# Designing a minibinder against a Haloferacales DUF371 protein

The target is a DUF371 domain-containing protein from the archaeal order Haloferacales, and the sequence used here may cover just one domain. Its site is a patch of strands and loops that mixes charged, polar and hydrophobic side chains. All structures here are computed, so read every effect on binding as a prediction rather than a measurement.

Target sequence: MSNRSAADTSSRTVTIRACGHENVSAKHSSTLEVTSDDWLTPAGDCILAVDADTTPTAFGNEFTAACADANATISMTIEAAGHSDTVTGAGHPNLTHTDTRSLVSRTSTYIDDRTLMINADKAAVDIDRELVDALKTGAAVTVTLTVEP

Starting binder, a helical design of 69 residues: RTKIEEVREQLTERYKVNPTLEKAAEFYRLVMEYKKEGEGGKAKLMKFIKENFHRPDEGMEFARELIAQ

The two are predicted to dock like this:
Amino acid sequence: MSNRSAADTSSRTVTIRACGHENVSAKHSSTLEVTSDDWLTPAGDCILAVDADTTPTAFGNEFTAACADANATISMTIEAAGHSDTVTGAGHPNLTHTDTRSLVSRTSTYIDDRTLMINADKAAVDIDRELVDALKTGAAVTVTLTVEP
Amino acid sequence: RTKIEEVREQLTERYKVNPTLEKAAEFYRLVMEYKKEGEGGKAKLMKFIKENFHRPDEGMEFARELIAQ
Repeated sequence: MSNRSAADTSSRTVTIRACGHENVSAKHSSTLEVTSDDWLTPAGDCILAVDADTTPTAFGNEFTAACADANATISMTIEAAGHSDTVTGAGHPNLTHTDTRSLVSRTSTYIDDRTLMINADKAAVDIDRELVDALKTGAAVTVTLTVEP
Repeated sequence: RTKIEEVREQLTERYKVNPTLEKAAEFYRLVMEYKKEGEGGKAKLMKFIKENFHRPDEGMEFARELIAQ
């Protein structure tokens, strides 16, 4: 599923539109997730946003190549209803960005096809609670990904 | 590392369940009961999966992997 028409992408930036959800709790201690699924159960405590219009397979080859470098710095800024927070972590040569449903930021070094970045400085539990409250209203969400080689 | 610590890591990282060590041990035990008893052990495992996995099909996927080991 490679759909780049709904997101603003370049070699260093990806913009994702998504939505909050009433079941956003942001309690997971090592990950956070943005998903293209349009549903969220209370068990999904890493998920901050649903209905994402862009998934890893659509980030663009140049963005992914820049992220696939252990020296790269990757940032994700989540904004909703006038509140924002930024998660910063590292790239890695094993990042693939080939998942079609979700992206996952990790404070650990675990890598799978969903993994955006590793060694992140925040997990879902660390996200600003005013932003989390905004996400619980179902507000429109903008997620901006950047990579610095 | 113990088998339970490996299960906990997979639950946390791959499946994003966020369990304590005791919770991971419970999952593993339920999977092994299901392996041993088949349909008779399934109800408890499915209850755990529905309560803890955002995507229940992923819980069954992991259970099948553990059974195959």

Each mutant is made from, and compared with, the best design so far, called the baseline. Changes always refer to the binder.

## Loop positions 16, 54 and 55

I'd call K16Y with E51S and E58N a predicted loser for binding. The binder's K16, in the loop after helix 1, forms a salt bridge with target E33 but lies near the like-charged target R114. Tyrosine gives up the bridge, packs against target T31, C46 and V104, and hydrogen-bonds to target R106 and R114. Position 51 in helix 3 still grazes target A43, while position 58 in helix 4 loses its faint contact with target R114. The ring may be too bulky here, but no change is isolated.

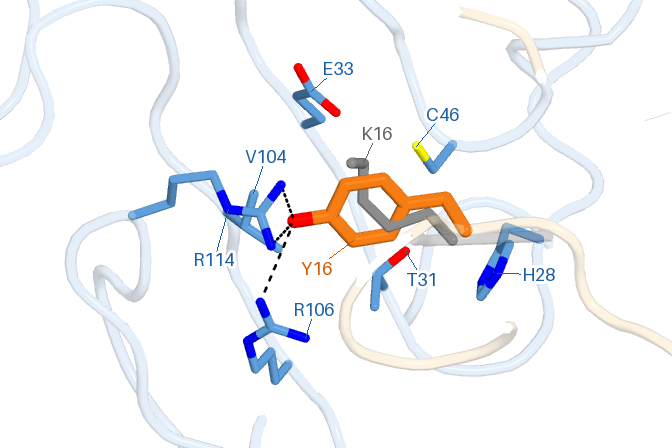
K16Y, with the old side chain gray, the new one orange, and target residues including E33, R106 and R114 blue. These views use one predicted model apiece and draw its polar contacts as dashes; the text follows the consensus of the predictions, so the two can differ.

Next comes E13L with K16E and R55T; relative to the baseline, predicted binding deteriorates sharply. No reliable pose emerges, so only the old contacts are known. The binder's E13, in helix 1, pairs with target R106 and hydrogen-bonds to target S108, while its loop residue R55 pairs with target E33 and D37. The mutant removes these charges and puts an acid where K16 faces the acidic target E33, which plausibly spoils the electrostatic match.

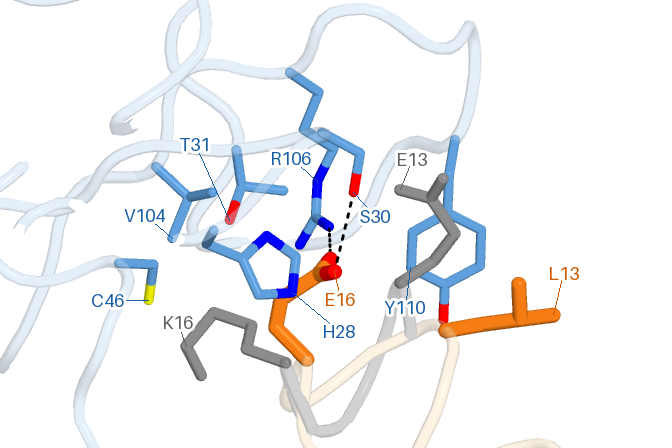
K16E and E13L near target C46, V104, R106 and Y110.

Introduce H54Y and what you get is a decline in predicted binding. The binder's H54, in the loop between helices 3 and 4, nestles among target W39, L40, G44 and I47 and hydrogen-bonds to the side chain and backbone of target T41. Tyrosine keeps much of the packing and reaches the target's W39 backbone, but loses T41. The longer ring probably fits this niche poorly.

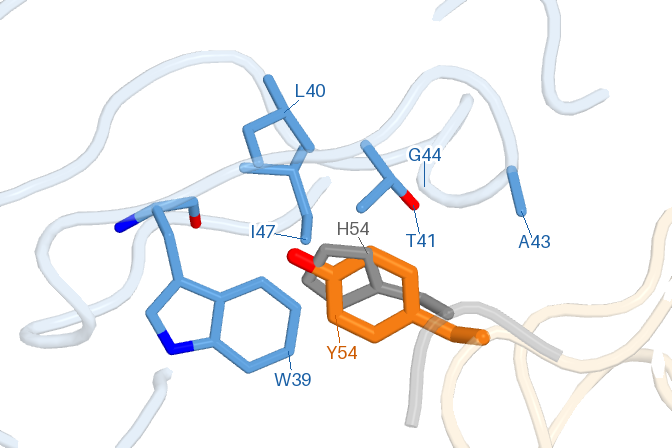
H54Y among target W39, L40, T41 and I47.

Against the baseline, K16N with R55Y raises predicted affinity. The binder's N16 hydrogen-bonds to target T31 and R114, replacing a positive charge near that arginine with a neutral amide. Its Y55 hydrogen-bonds to target D37 and packs against target W39 and R101, ending a second like-charge approach. Relief of repulsion may outweigh the lost salt bridges, though the credit cannot be divided. Both changes carry forward.

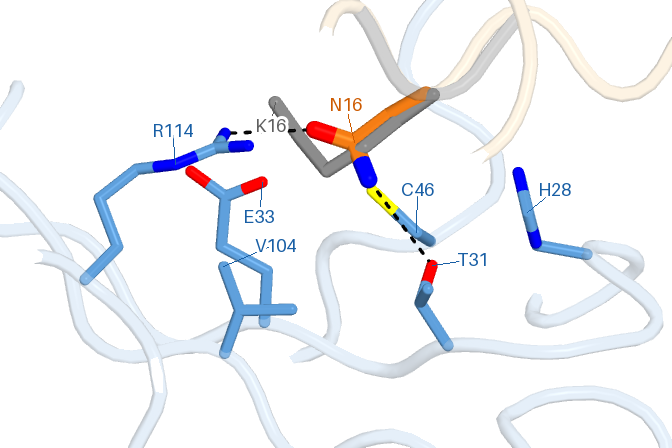
K16N beside target T31, E33, C46 and R114.

## Position 12 and the turn into helix 4

In the modeled complex, the T12I mutant binds less favorably than the baseline. The binder's position 12, in helix 1, only brushes target H28 and S30, and isoleucine adds little beyond a touch on target S29. Nearby, binder N16 loses its hydrogen bonds to target T31 and R114, and the binder's E13 backbone lets go of the same arginine. The cost may therefore be indirect.

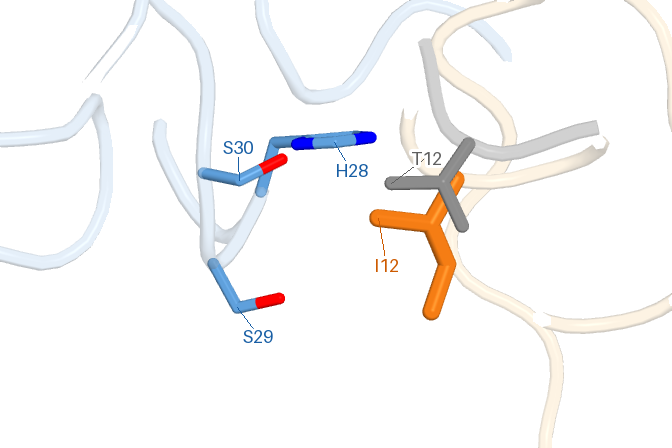
T12I next to target H28, S29 and S30.

Try V17A with Y55L, and binding drops steeply, per the model. The binder's loop residue V17 scarcely meets target H28, whereas its Y55 engages target D37, W39 and R101. Leucine has neither a hydroxyl for the aspartate nor a flat face for packing, and alanine might loosen the other loop. With no trustworthy pose for the mutant, both remain guesses.

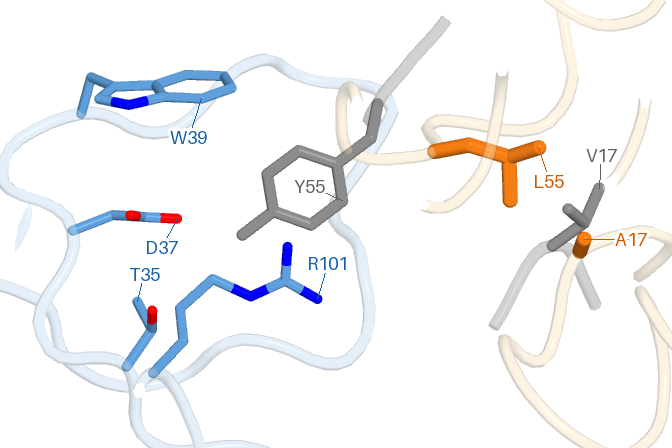
The Y55L and V17A mutant laid onto the earlier design's pose, with target T35, D37, W39 and R101.

I'd rate E58L a loser for predicted binding. In this baseline, binder E58 forms a salt bridge with target R101. Leucine leans on target R114 instead, and across the interface binder E13 loses its salt bridge with target R106. A purely nonpolar side chain seems ill suited to a spot flanked by arginines.

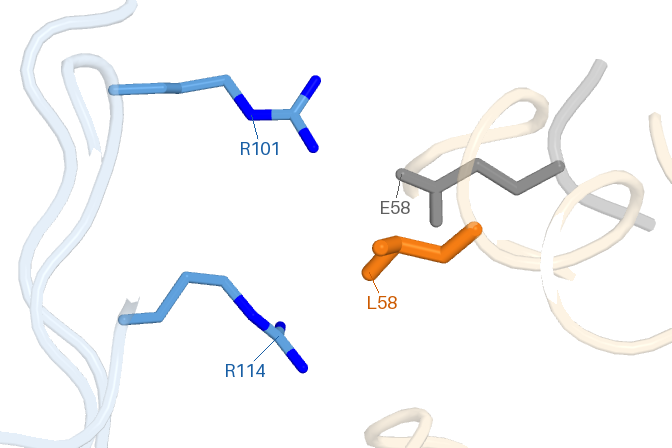
E58L with target R101 and R114.

For H54Q, computed binding improves on the baseline. Glutamine keeps the packing on target W39, L40, G44 and I47 and the hydrogen bond to target T41, and also bonds to the backbone of both W39 and T41. A slim, flexible side chain ending in an amide can probably meet these polar groups more easily than a ring can. H54Q joins the baseline.

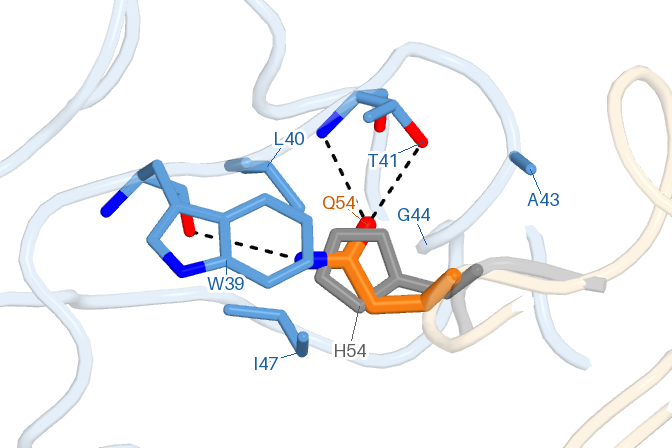
H54Q among target W39, L40, T41, G44 and I47.

## Helix 1 and the edges of the interface

Introduce T12I together with E33D and predicted binding declines. The binder's I12 again just skims target H28 and S30, and its own residue 33, in helix 2, has no lasting target contact as either acid. Binder E13 loses its salt bridge with target R106, while binder N16 swaps target R114 for target E33 and R106. As with T12I alone, the neighboring hydrogen bonds seem disturbed.

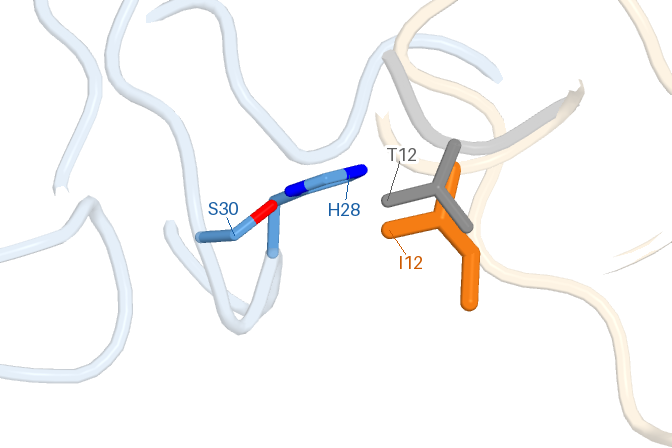
T12I beside target H28 and S30.

Compared with the baseline, E13I with F53L greatly lowers expected affinity. The binder's I13 keeps a backbone hydrogen bond to target R106 and packs on target Y110, but cannot supply the salt bridge or the bond to target S108. Binder loop position 53 has only a glancing contact with target A43 before and after. Losing the carboxylate is the visible suspect, although the phenylalanine could matter to the binder's own shape.

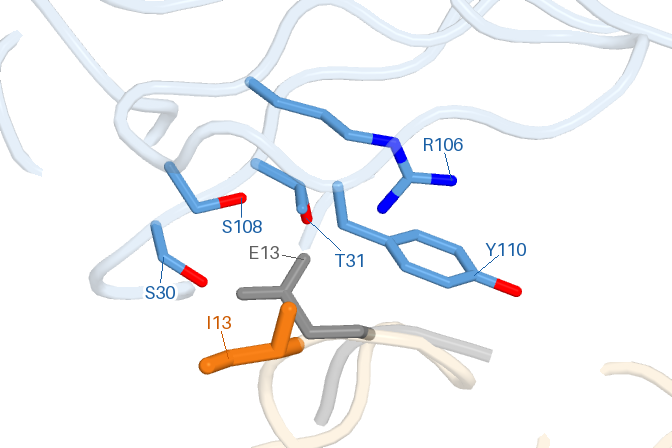
E13I facing target R106, S108 and Y110.

In the modeled complex, the mutant combining T12I, P19A and K44A binds more favorably than the baseline. Binder position 12 remains marginal, and neither 19, in a loop, nor 44, in helix 3, steadily touches the target. The only gain is a hydrogen bond from binder N18 to the target's S29 backbone. Removing the adjacent proline may let that loop settle, but the contacts explain little. All three changes carry forward, including T12I, which fares worse in its earlier settings.

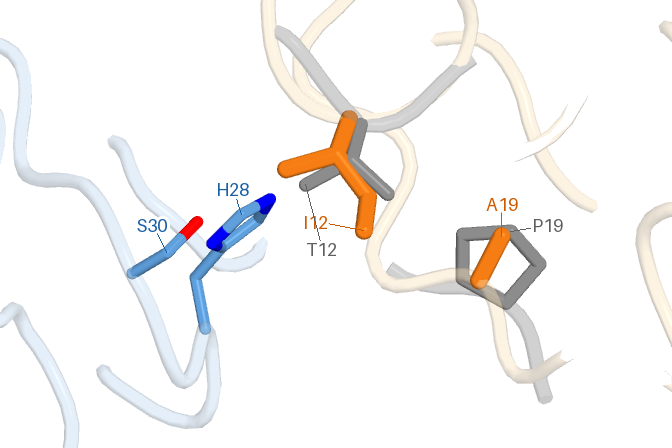
T12I and P19A, with target H28 and S30.

Try F53N with E58I, and modeled binding falls a long way. The binder's N53 still only grazes target A43, while its I58 gives up the salt bridge with target R101 and finds no stable partner. Binder Q54 also loses a hydrogen bond to target T41, and binder N16 its bond to target R114. A nonpolar residue at 58 may again be costly, and losing the ring at 53 could unsettle the loop.

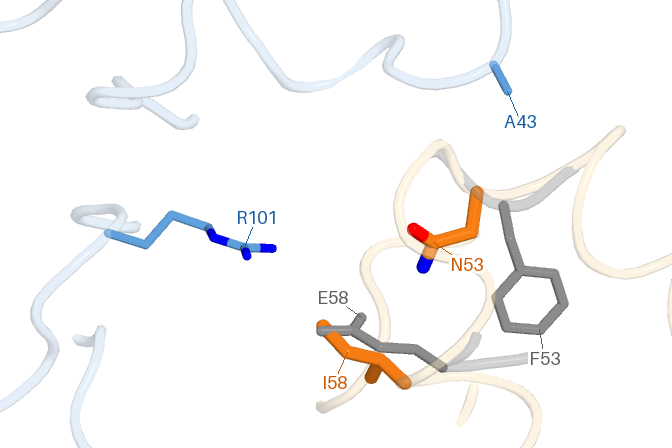
E58I and F53N with target R101 and A43.

## The target's H28 loop, T41 niche and arginines

I'd call I12F with N18E and Q54S roughly neutral for predicted binding. The binder's F12 packs against target S30. Its E18 keeps the asparagine's contacts with target H28 and S29, but loses the target's K27 backbone and sits near the like-charged target D45. Its S54 appears too short to bond with target W39 or T41, and binder E13 loses several polar contacts. New packing, including binder N16 on target H28 and T31, may compensate, but the tie is not well explained. The baseline stays.

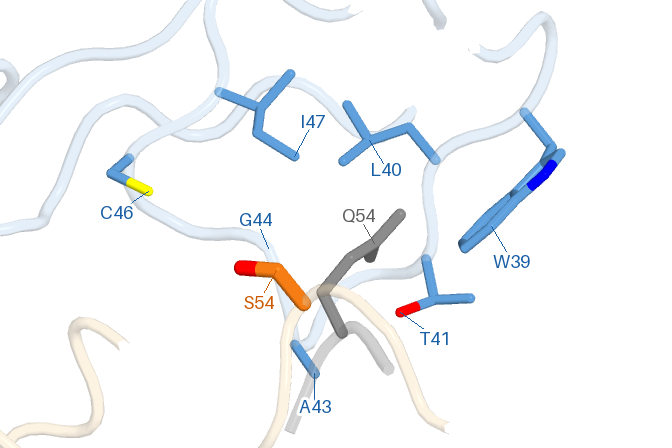
Q54S among target W39, T41, G44 and I47.

With E13R, predicted binding deteriorates severely. Arginine retains the backbone hydrogen bond to target R106 and rests on target S108 and Y110, but the salt bridge and the S108 hydrogen bond vanish. Binder N16 also releases target R114. This change stands alone and agrees with the leucine and isoleucine mutants: the spot beside target R106 appears to want an acid.

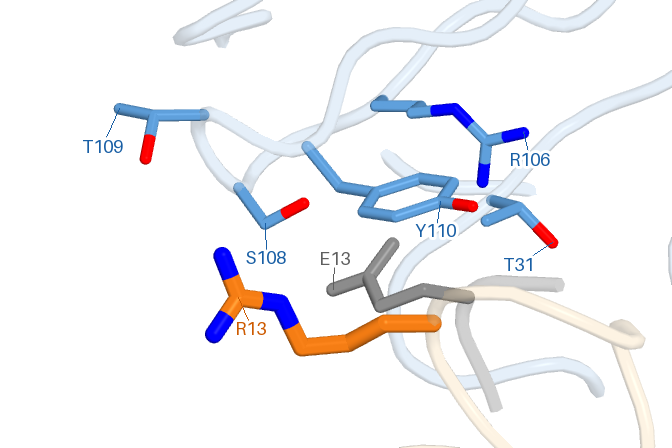
E13R against target R106, S108 and Y110.

Introduce R14M, Y15V and E51Q and the result is a decline in computed binding. At the end of helix 1, binder M14 keeps the backbone hydrogen bond to target R114 and adds packing on target Y110. Binder V15 brushes target R114, where the tyrosine has no steady contact, and binder Q51 stays peripheral. Binder E13 and N16 both lose bonds to target R114, perhaps because the helix end shifts, though no single change can be blamed.

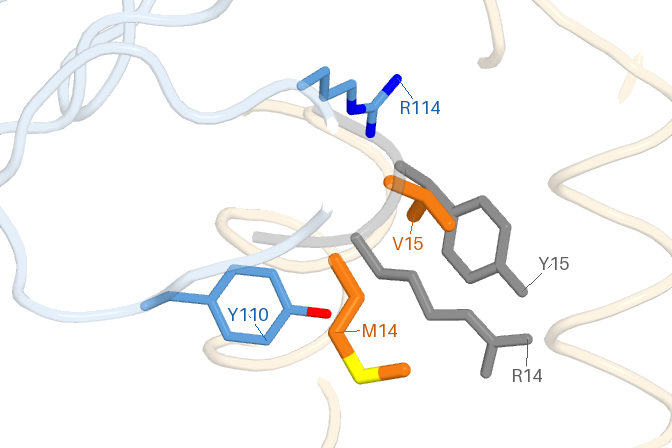
R14M and Y15V near target Y110 and R114.

Against the baseline, E51R leaves predicted affinity about level. Either side chain at this binder position makes only fleeting contact with target A43. Reversing the charge probably matters little because there is no charged partner in contact. The change is not kept.

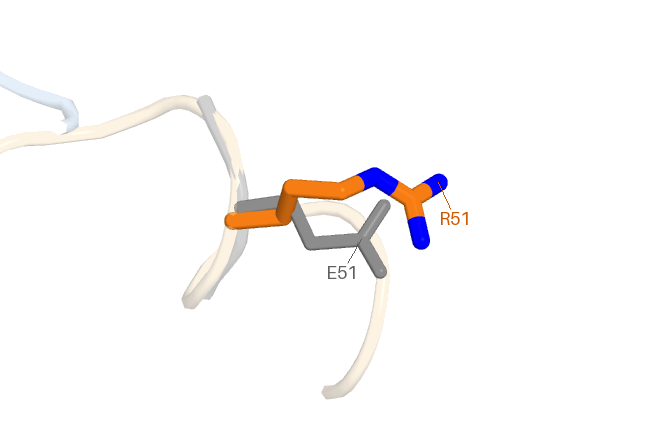
E51R, with no target residue close enough to be drawn.

In the modeled complex, the E58Q mutant binds about as favorably as the baseline. The salt bridge with target R101 dwindles to a light touch, so that bridge looks dispensable. Set beside E58L, this suggests that polarity counts for more than charge at binder position 58. The baseline keeps its glutamate.

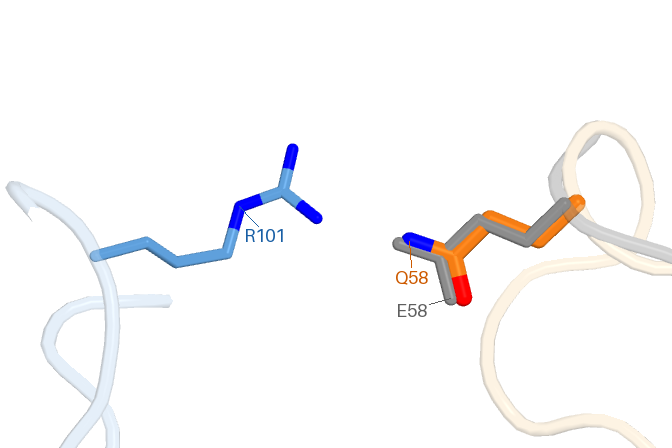
E58Q beside target R101.

Try I12V with N18A and F53L, and binding drops heavily, per the model. The binder's A18 packs on target H28 and D45 but loses the asparagine's hydrogen bonds to target K27 and S29. Its V12 gains a backbone bond to target H28, while its N16 loses bonds to target H28 and R114. The missing amide at 18 is a plausible cause, yet L53, still barely reaching target A43, could also contribute.

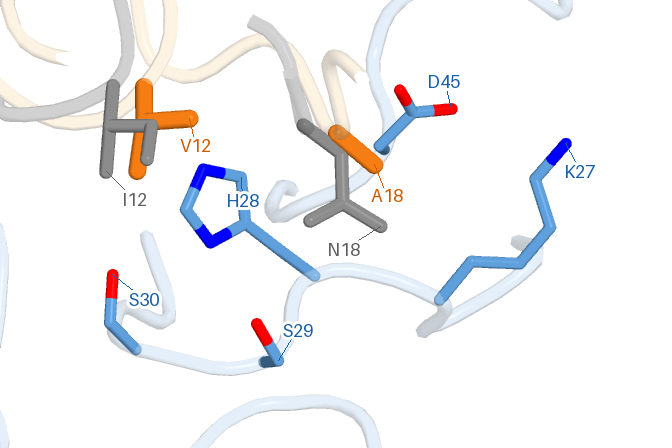
N18A and I12V along target K27, H28, S29 and S30.

## The complete interface

The best design carries T12I, K16N, P19A, K44A, H54Q and R55Y. It is predicted to bind far better than the start, with a confidently modeled interface.

Final sequence: RTKIEEVREQLIERYNVNATLEKAAEFYRLVMEYKKEGEGGKAALMKFIKENFQYPDEGMEFARELIAQ

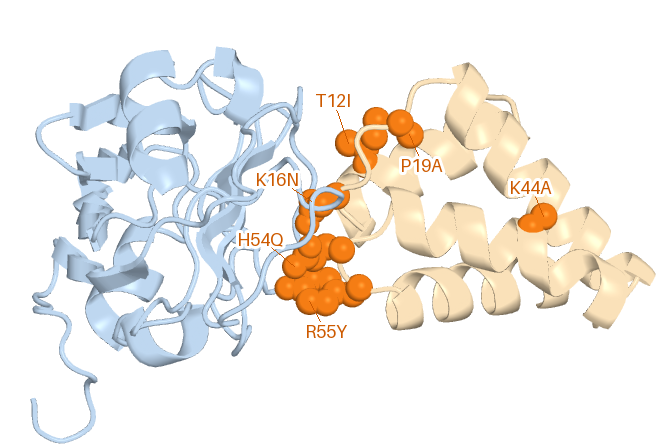
The whole final complex, with the target pale blue, the binder pale orange and the side chains that differ from the start as orange spheres.

The predictions favor two groups of binder contacts. In the first, an acid at 13 meets target R106 and S108, and the backbone at 13 and 14 holds target R114. A small neutral amide at 16 also bonds to that arginine, a link that many of the weaker mutants lose. Position 18 appears to need a hydrogen-bonding side chain for target S29.

In the second group, the models favor glutamine at 54 for the target's W39 and T41 niche, tyrosine at 55 for target D37, W39 and R101, and a polar residue at 58. Position 51 tolerates either charge. The evidence for 16, 18 and 55 comes only from combined changes.

The predictions argue against positive or nonpolar residues at 13, tyrosine at 54 and nonpolar residues at 58. They also suggest leaving binder F53 alone: despite its minimal target contact, every mutant that replaces it fares far worse, though always alongside other changes.